Minibinder design against a Bacteroidales RNA 2',3'-cyclic phosphodiesterase

A phenylalanine on a β-strand, set among charged side chains and polar loops, marks the binding site on the target, an RNA 2',3'-cyclic phosphodiesterase from Bacteroidales. All structures and substitution effects described here come from computation, not from experiment.

Target sequence: MARIFIAIRFDDEFKQELVGLQNALKNRGVEGNYCPYGNLHMTLAFIGEKYDLPEIRKAVYEVAFEPFTITLENLGMFPTKAGVIWCGIKEQEQTTTLADRLRDSLTAHGVLYNTQRFVPHISLVQHPSRIVTDIEVPKVSTRIERIYVMKSERINGELIYSEV

Starting binder, 73 residues: MSEEEFQRAKDALEIYAQNVVLAKNNGAPPEEFDEAFRQFVDHARENGLSPEFAAEVLREKAKKIDADPDWYH

Modelled complex:
């Protein structure tokens, strides 16, 4: 029922720019499951429904990294069965390094996670009715200083993310 | 094996099953799918879980994930 993932979270100004991109997609006629303002994030590692929360917290606490900046760059899409339109960032190597360190720590703690290749992205809309990726993305930035253990659960039909 | 050991093995098998299903659904390259599937099979074998039991776990996980379009974040 509840699912666990580890994520980067954003300040309000950065999220407002992401909402602006979502609105631009809506104005282009893209229908779909738009990520709610409060849920906008970047996933670093996905665990799922079977987890040891104390051990996950230990693994995440041990991940050390120097704070860095991320900057919005472009829209992209995953050609998956469900489909996702996302916003990418310039700092792919720094972000991938962080995700790799996190995965190494999770492995060292015996925590299983989704092992698909990490691609830095911020999901804007899932199951889009059409693919639009040619919207110009503002070059806005935010600072990444910590990572969060997040819980996803559906409450009264609504997907709620909370820090745990 | 004890009930606790069985439950831990089953819980881990469910994560391996999730990884196989997500690799398929996300169109992962064949080598990534094959590795996810190999880990799933190896875990079941190493823990004495029959191929029939593992197949049922995989089938049930696929149904659950396919029914929830917001599974992966």
């Amino acid at each position: 029922m509840a699912r666990i993932f580890i994520a980067i979270r954003f300040d309000d100004e950065f999220k407002q720019e992401l909402v602006g991109l979502q609105n631009a997609l809506k104005n282009r006629g893209v229908e779909g499951n738009y990520c709610p303002y409060g849920n906008l994030h970047m996933t670093l590692a996905f665990i799922g429904e079977k987890y040891d929360l104390p051990e996950i917290r230990k693994a995440v606490y041990e991940v050390a990294f120097e704070p860095f900046t991320i900057t919005l760059e472009n829209l992209g899409m995953f050609p998956t069965k469900a489909g996702v339109i996302w916003c990418g960032i310039k700092e792919q190597e720094q972000t991938t390094t962080l995700a790799d360190r996190l995965r190494d720590s999770l492995t060292a703690h015996g925590v299983l996670y989704n092992t698909q290749r990490f691609v830095p992205h911020i999901s804007l809309v899932q199951h889009p009715s059409r693919i639009v990726t040619d919207i110009e993305v503002p070059k806005v930035s935010t600072r990444i200083e910590r990572i969060y253990v997040m819980k996803s659960e559906r409450i009264n039909g609504e997907l709620i993310y909370s820090e745990v | 094996m004890s009930e606790e050991e069985f439950q831990r093995a089953k819980d881990a098998l469910e994560i391996y099953a999730q990884n196989v299903v997500l690799a398929k659904n996300n169109g992962a390259p064949p080598e990534e799918f094959d590795e996810a599937f190999r880990q799933f099979v190896d875990h079941a074998r190493e823990n004495g879980l029959s191929p029939e039991f593992a197949a049922e776990v995989l089938r049930e996980k696929a149904k659950k994930i396919d029914a929830d379009p917001d599974w992966y974040h």

The binder's first helix lies across target Phe46, Lys50 and the loop from Leu112 to Gln116. Its third helix presents lysines to target Glu49, and its C-terminal loop, or tail, reaches target Arg3, Phe5, Phe46 and Tyr161. Each mutant is made from, and compared with, the best design so far, called the template. Substitutions always refer to the binder.

1. N25E/E32W is strongly disfavored by the calculation. In the template, Asn25 of helix 1 only grazes target Thr80 and Lys81, and Glu32 of helix 2 is similarly peripheral to target Gln116 and Arg117. The mutant cannot be placed reliably, and such marginal contacts do not explain so large a drop. The starting design remains the template.

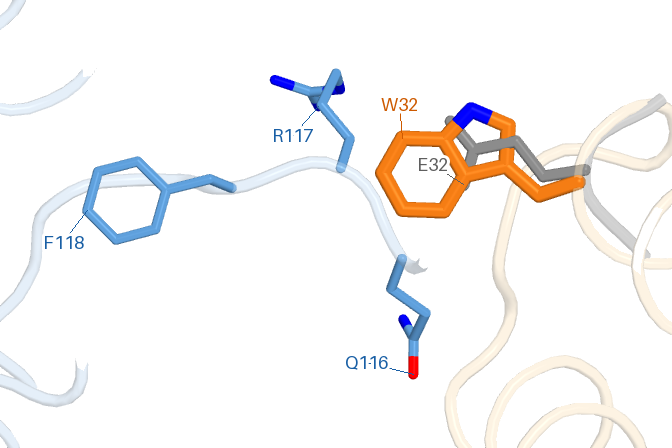
E32W laid onto the template's pose near target Gln116, Arg117 and Phe118, with the old side chain gray, the new one orange and target residues blue. These views use one predicted model apiece and draw its polar contacts as dashes; the text goes by what most predictions agree on, which may be fewer bonds.

2. Y72Q/H73L ranks higher and becomes the template. In the tail, Gln72 rests against target Phe46 as the tyrosine did. His73 lay against target Phe5, Phe46, Ser152 and Tyr161, with hydrogen bonds to Ser152 and Tyr161 and a backbone hydrogen bond to Thr43; Leu73 keeps only the packing with Tyr161. These losses do not explain the gain. The tail may fit more easily without bulky rings, but neither substitution can be credited alone.

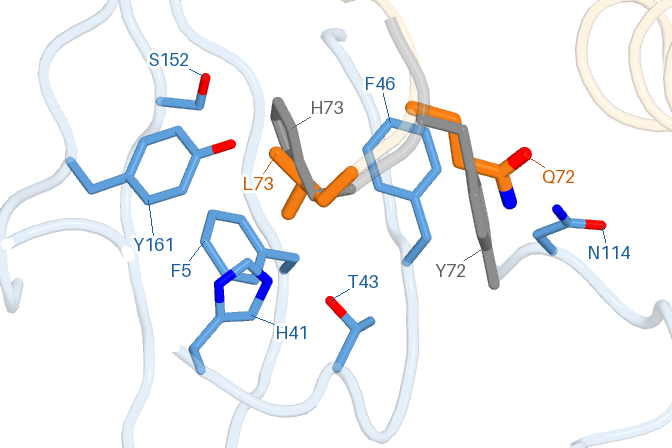
Y72Q/H73L among target Phe5, Thr43, Phe46, Ser152 and Tyr161.

3. L73S outperforms the template in silico and is carried forward along with Gln72. The terminal residue gives up target Tyr161, settles against Phe5 and recovers the backbone hydrogen bond to Thr43. A small polar side chain probably lets the chain end sit closer to these target strands than a branched leucine does.

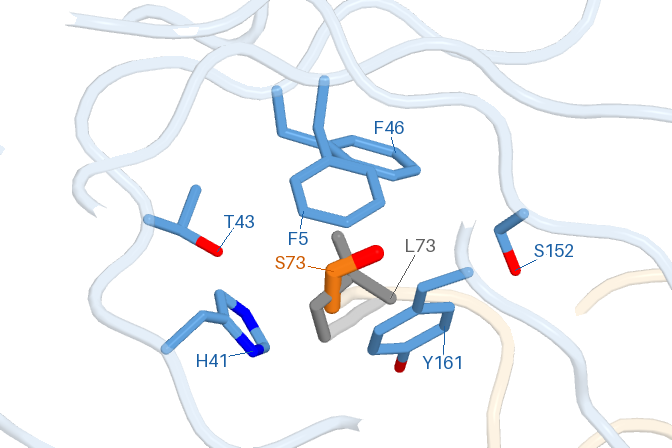
L73S with target Phe5, His41, Thr43 and Tyr161.

4. With Q72Y/S73Q the modelled interaction gets much weaker, so the template stands. Tyr72 meets target Phe46 just as glutamine does, while Gln73 trades target Phe5 and Thr43 for Tyr161. Elsewhere, binder Asn25 loses its main-chain hydrogen bond with target Lys81, and binder Asp70 comes off target Leu159. Gln73 repeats the contact pattern of Leu73, suggesting that it unseats the chain end, although the restored tyrosine may share the blame.

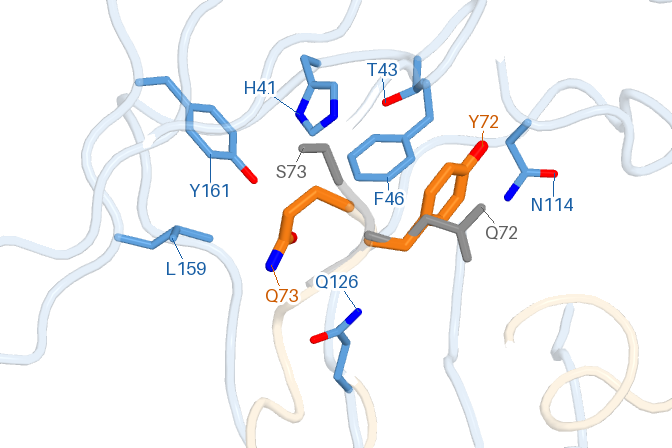
Q72Y/S73Q near target Thr43, Phe46, Leu159 and Tyr161.

5. N26D/D70E ranks about level with the template and is not adopted. Asp26 in helix 1 retains the asparagine's contacts with target Gln116, adding a salt bridge to Lys81 and a backbone hydrogen bond to Thr80. In the tail, Glu70 still reaches target Arg3, Arg154 and Leu159 but drops the hydrogen bond to Asn33. The main-chain bond from binder Asn25 to target Lys81 also goes, so gains and losses may cancel.

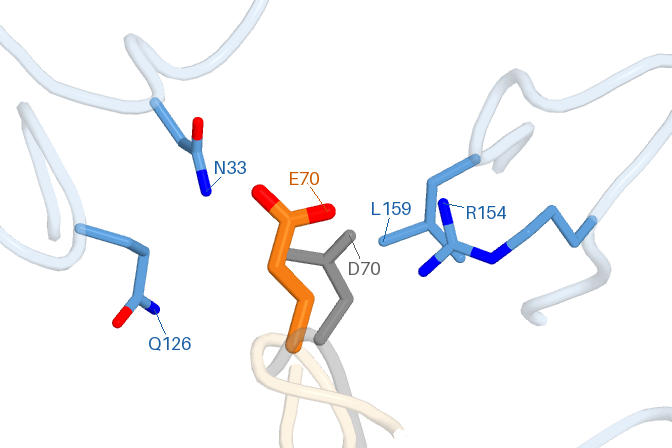
D70E beside target Asn33, Gln126, Arg154 and Leu159.

6. I15S/E32S underperforms badly in silico and is discarded. Ile15 of helix 1 nestles against target Lys50 and Leu112, whereas Glu32 hardly reaches the target. No dependable model of the mutant complex emerges. Serine cannot offer the same nonpolar surface to a leucine and a lysine's aliphatic stem, which makes I15S the likelier cause, though it is not tested alone.

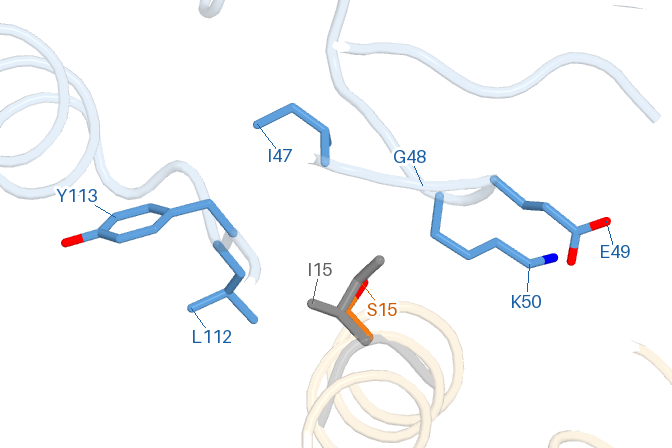
I15S superimposed on the template's pose, with target Ile47, Lys50, Leu112 and Tyr113.

7. D42N/S73F ranks far lower, leaving the template unchanged. Position 42 in helix 2 has no lasting contact with the target as either residue. Phe73 abandons the serine's place by target Phe5 and Thr43 and only brushes Asn114, Gln116 and His121. Binder Gln72 picks up target Gln126, but binder Lys64 and Pro69 lose their packing with target Glu49 and His127, respectively. The large ring appears to displace the tail.

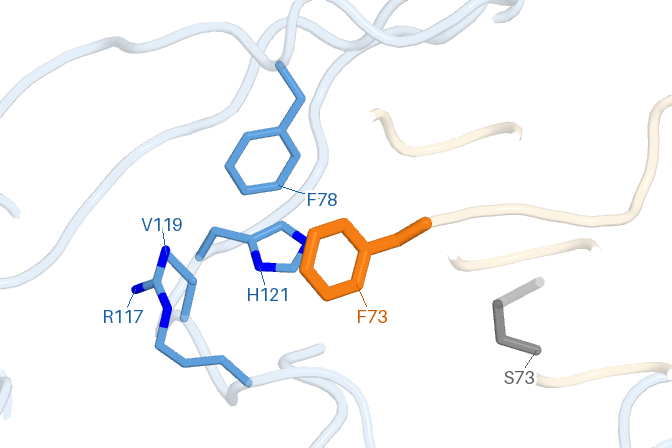
S73F, with the old binder laid onto the new pose, near target Phe78, Arg117, Val119 and His121.

8. A28L/Q39I is disfavored by the calculation and is not kept. In the loop after helix 1, Leu28 leans on target Gln116, which alanine scarcely reached. In helix 2, Ile39 loses the glutamine's faint contact with target Thr115. The contacts offer no clear explanation; hydrophobic side chains may simply be a poor match for this polar rim.

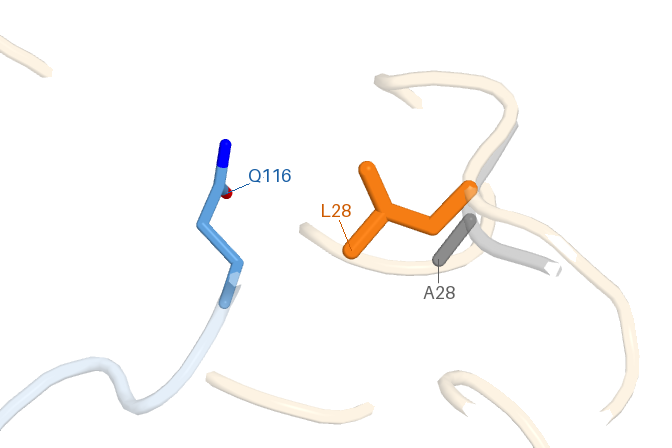
A28L next to target Gln116.

9. D11E/W71F makes the modelled interaction far weaker, and the template is retained. Asp11 of helix 1 forms a salt bridge with target Lys50. Trp71 in the tail lies against target Arg3, Phe46 and Glu49 and makes a backbone hydrogen bond to Arg3. Both substitutions are conservative, yet the mutant finds no convincing placement. A smaller ring may fail to span the tryptophan's partners, and a longer acid may miss the lysine.

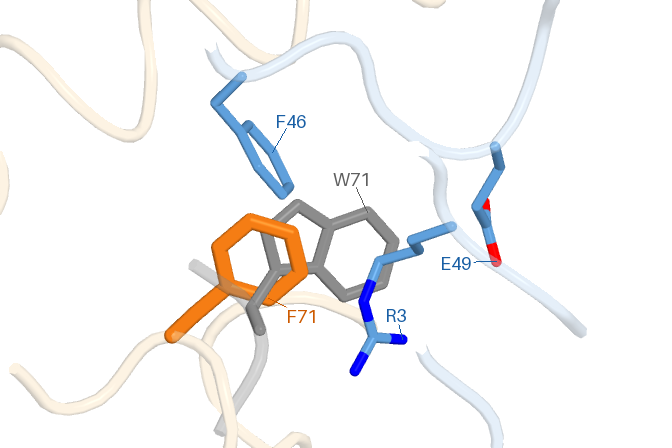
W71F overlaid on the template's pose, with target Arg3, Phe46 and Glu49.

10. L22G/A28E falls far below the template in the ranking and is dropped. Leu22 of helix 1 covers target Phe46, while Gly22 merely skims Gln116. Glu28 makes only glancing contact with target Gln116 and Arg117. New contacts elsewhere, including binder Ile15 with target Tyr113, do not compensate. Glycine removes hydrophobic packing and tends to destabilize helices, so it is the more plausible source of the loss.

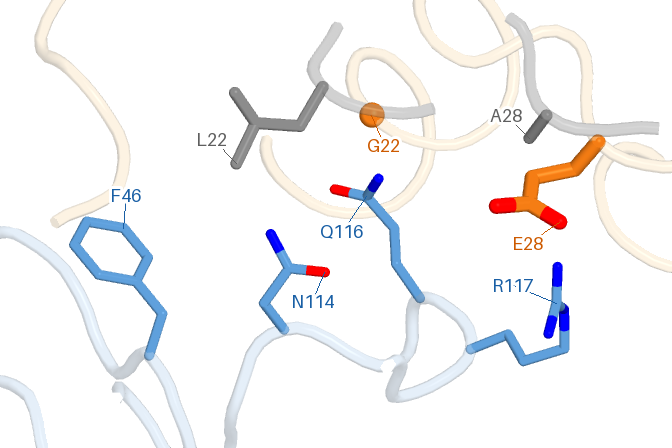
L22G/A28E with target Phe46, Asn114, Gln116 and Arg117.

11. The calculation heavily disfavors N19H/S73I, and neither substitution is kept. Asn19 of helix 1 hydrogen-bonds to the backbone of target Tyr113 and sits against Asn114, while Ser73 holds the chain end by target Phe5 and Thr43. The mutant's position on the target is uncertain. Both new residues are bulkier, and either could disrupt a close polar fit.

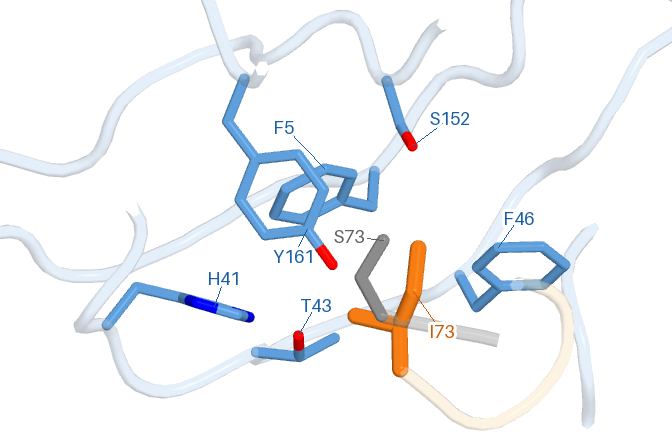
S73I among target Phe5, His41, Thr43 and Tyr161.

12. N19D/D66L underperforms by a wide margin in silico and is set aside. Asp19 exchanges the bond to the target Tyr113 backbone for hydrogen bonds with Asn114 and Thr115. Leu66 in helix 3 forfeits the aspartate's salt bridge with target Lys81, which also loses its main-chain bond to binder Asn25. The cost may lie in releasing Lys81, in losing asparagine's side-chain hydrogen-bond donor, or in both.

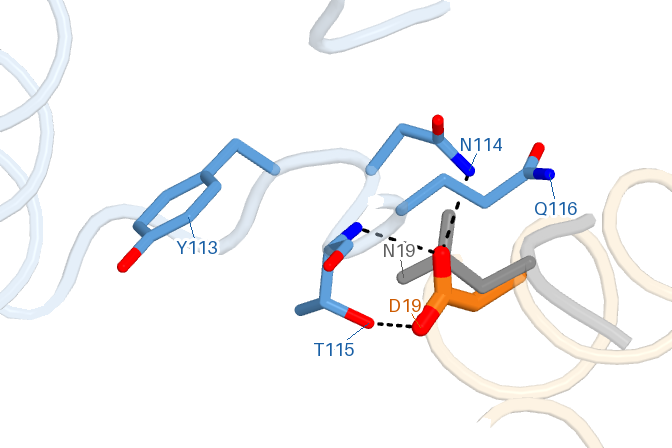
N19D against target Tyr113, Asn114, Thr115 and Gln116.

13. Q18E/E32R ranks much lower, so the template stays. Gln18 of helix 1 lies on target Phe46 and hydrogen-bonds to the backbone of Ile47; Glu32 sits at the edge of the interface. With no trustworthy mutant complex, the reasons can only be inferred. Glu18 lacks the amide donor and brings negative charge near target Glu49, while Arg32 could repel target Arg117.

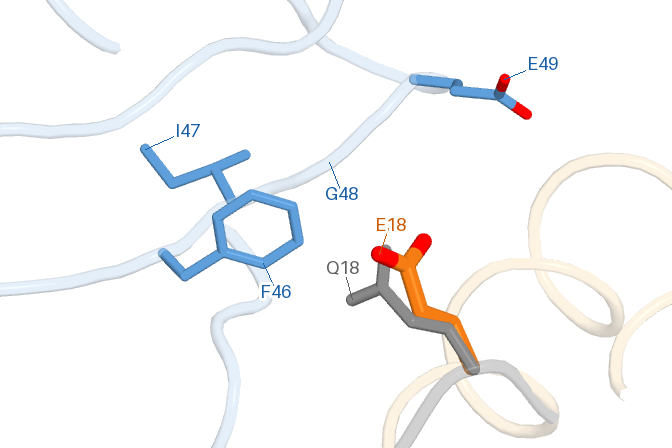
Q18E placed onto the template's pose, with target Phe46, Ile47, Gly48 and Glu49.

14. D11E alone weakens the modelled interaction and is not carried forward. Glu11 still touches target Lys50, but the salt bridge is gone, suggesting that an extra methylene puts the carboxylate out of position. The drop is smaller than in mutant 9, which implies that W71F adds a penalty there.

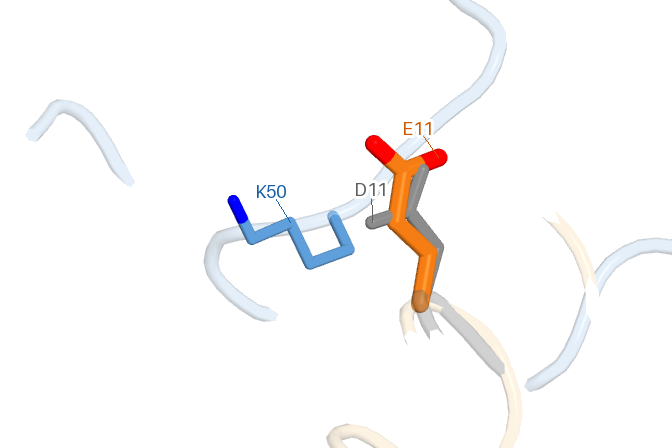
D11E beside target Lys50.

15. E32D leaves the ranking essentially unchanged, and the template keeps its glutamate. Asp32 turns a marginal contact with target Arg117 into packing and a salt bridge, and binder Glu31 pairs with the same arginine. Ion pairs at the rim probably earn little because water competes for the charges.

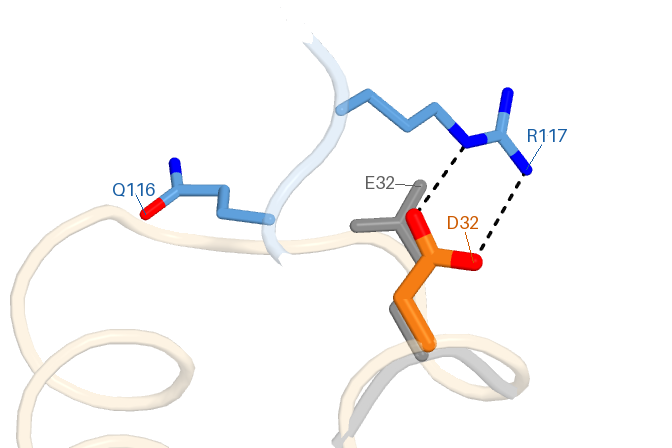
E32D with target Gln116 and Arg117.

16. D68Y is sharply disfavored by the calculation and is rejected. Asp68 in the tail forms a salt bridge with target Arg3, which tyrosine replaces with packing against Met1 and Arg3. Binder Lys64 and Pro69 also stop packing with target Glu49 and His127, respectively. The charge pair seems to position this stretch of the binder in a way that aromatic contact cannot.

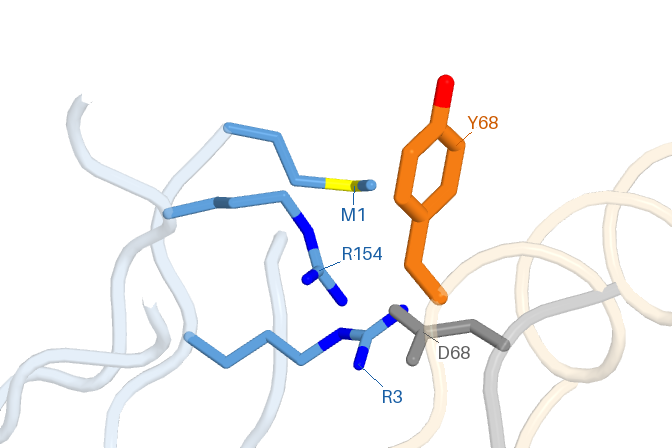
D68Y near target Met1, Arg3 and Arg154.

17. Q72N performs on a par with the template in silico, and Gln72 is retained. The shorter amide still rests on target Phe46. Binder Ser73 slips off target Phe5 at no evident cost, so that packing is probably not the main reason serine does well.

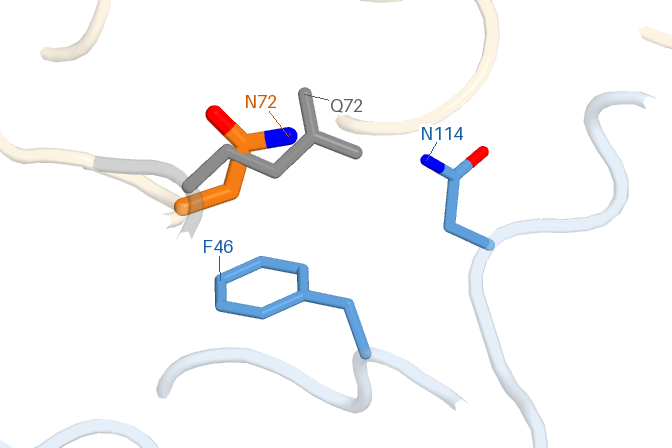
Q72N with target Phe46 and Asn114.

The best design overall is mutant 3, which carries Y72Q/H73S relative to the start. It ranks higher than the starting binder, and its interface is predicted with confidence.

Final binder: MSEEEFQRAKDALEIYAQNVVLAKNNGAPPEEFDEAFRQFVDHARENGLSPEFAAEVLREKAKKIDADPDWQS

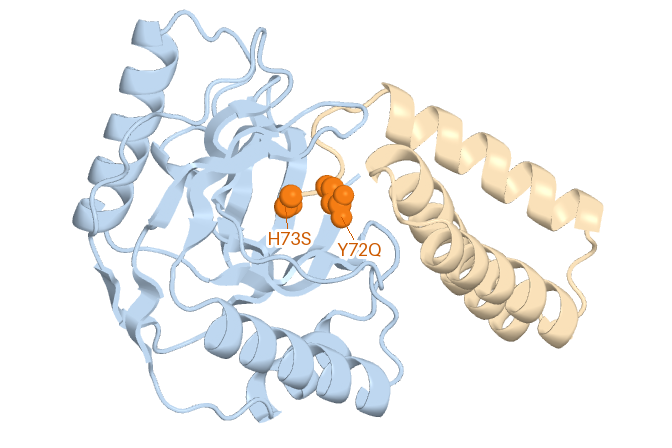
The whole final complex, with the target pale blue, the binder pale orange and the side chains changed by Y72Q/H73S as orange spheres.

The predictions favor a binder that surrounds target Phe46, here with Gln18, Leu22, Trp71 and Gln72, and covers target Leu112 with Ile15 and Tyr16. Hydrophobic side chains appear to suit binder positions 15 and 22, tryptophan position 71, and neutral amides that bond to the target backbone positions 18 and 19. These preferences are inferred from mutants with paired substitutions.

Around that core, the calculation favors well-placed charges. Single substitutions support binder Asp11 opposite target Lys50 and binder Asp68 opposite target Arg3. The model also pairs binder Lys61 and Lys64 with target Glu49, binder Asp66 with target Lys81, and binder Asp70 with target Arg154. The tail ranks best with glutamine or asparagine at 72 and a small serine at 73, whose backbone reaches target Thr43.

The changes to avoid, by these predictions, are bulk at the last residue, trimming the hydrophobic contacts, charging the amides at binder positions 18 and 19, lengthening Asp11 and trading Asp68 for an aromatic ring. Extra contacts with the target's rim at Gln116 and Arg117 bring no computed gain in the mutants tried.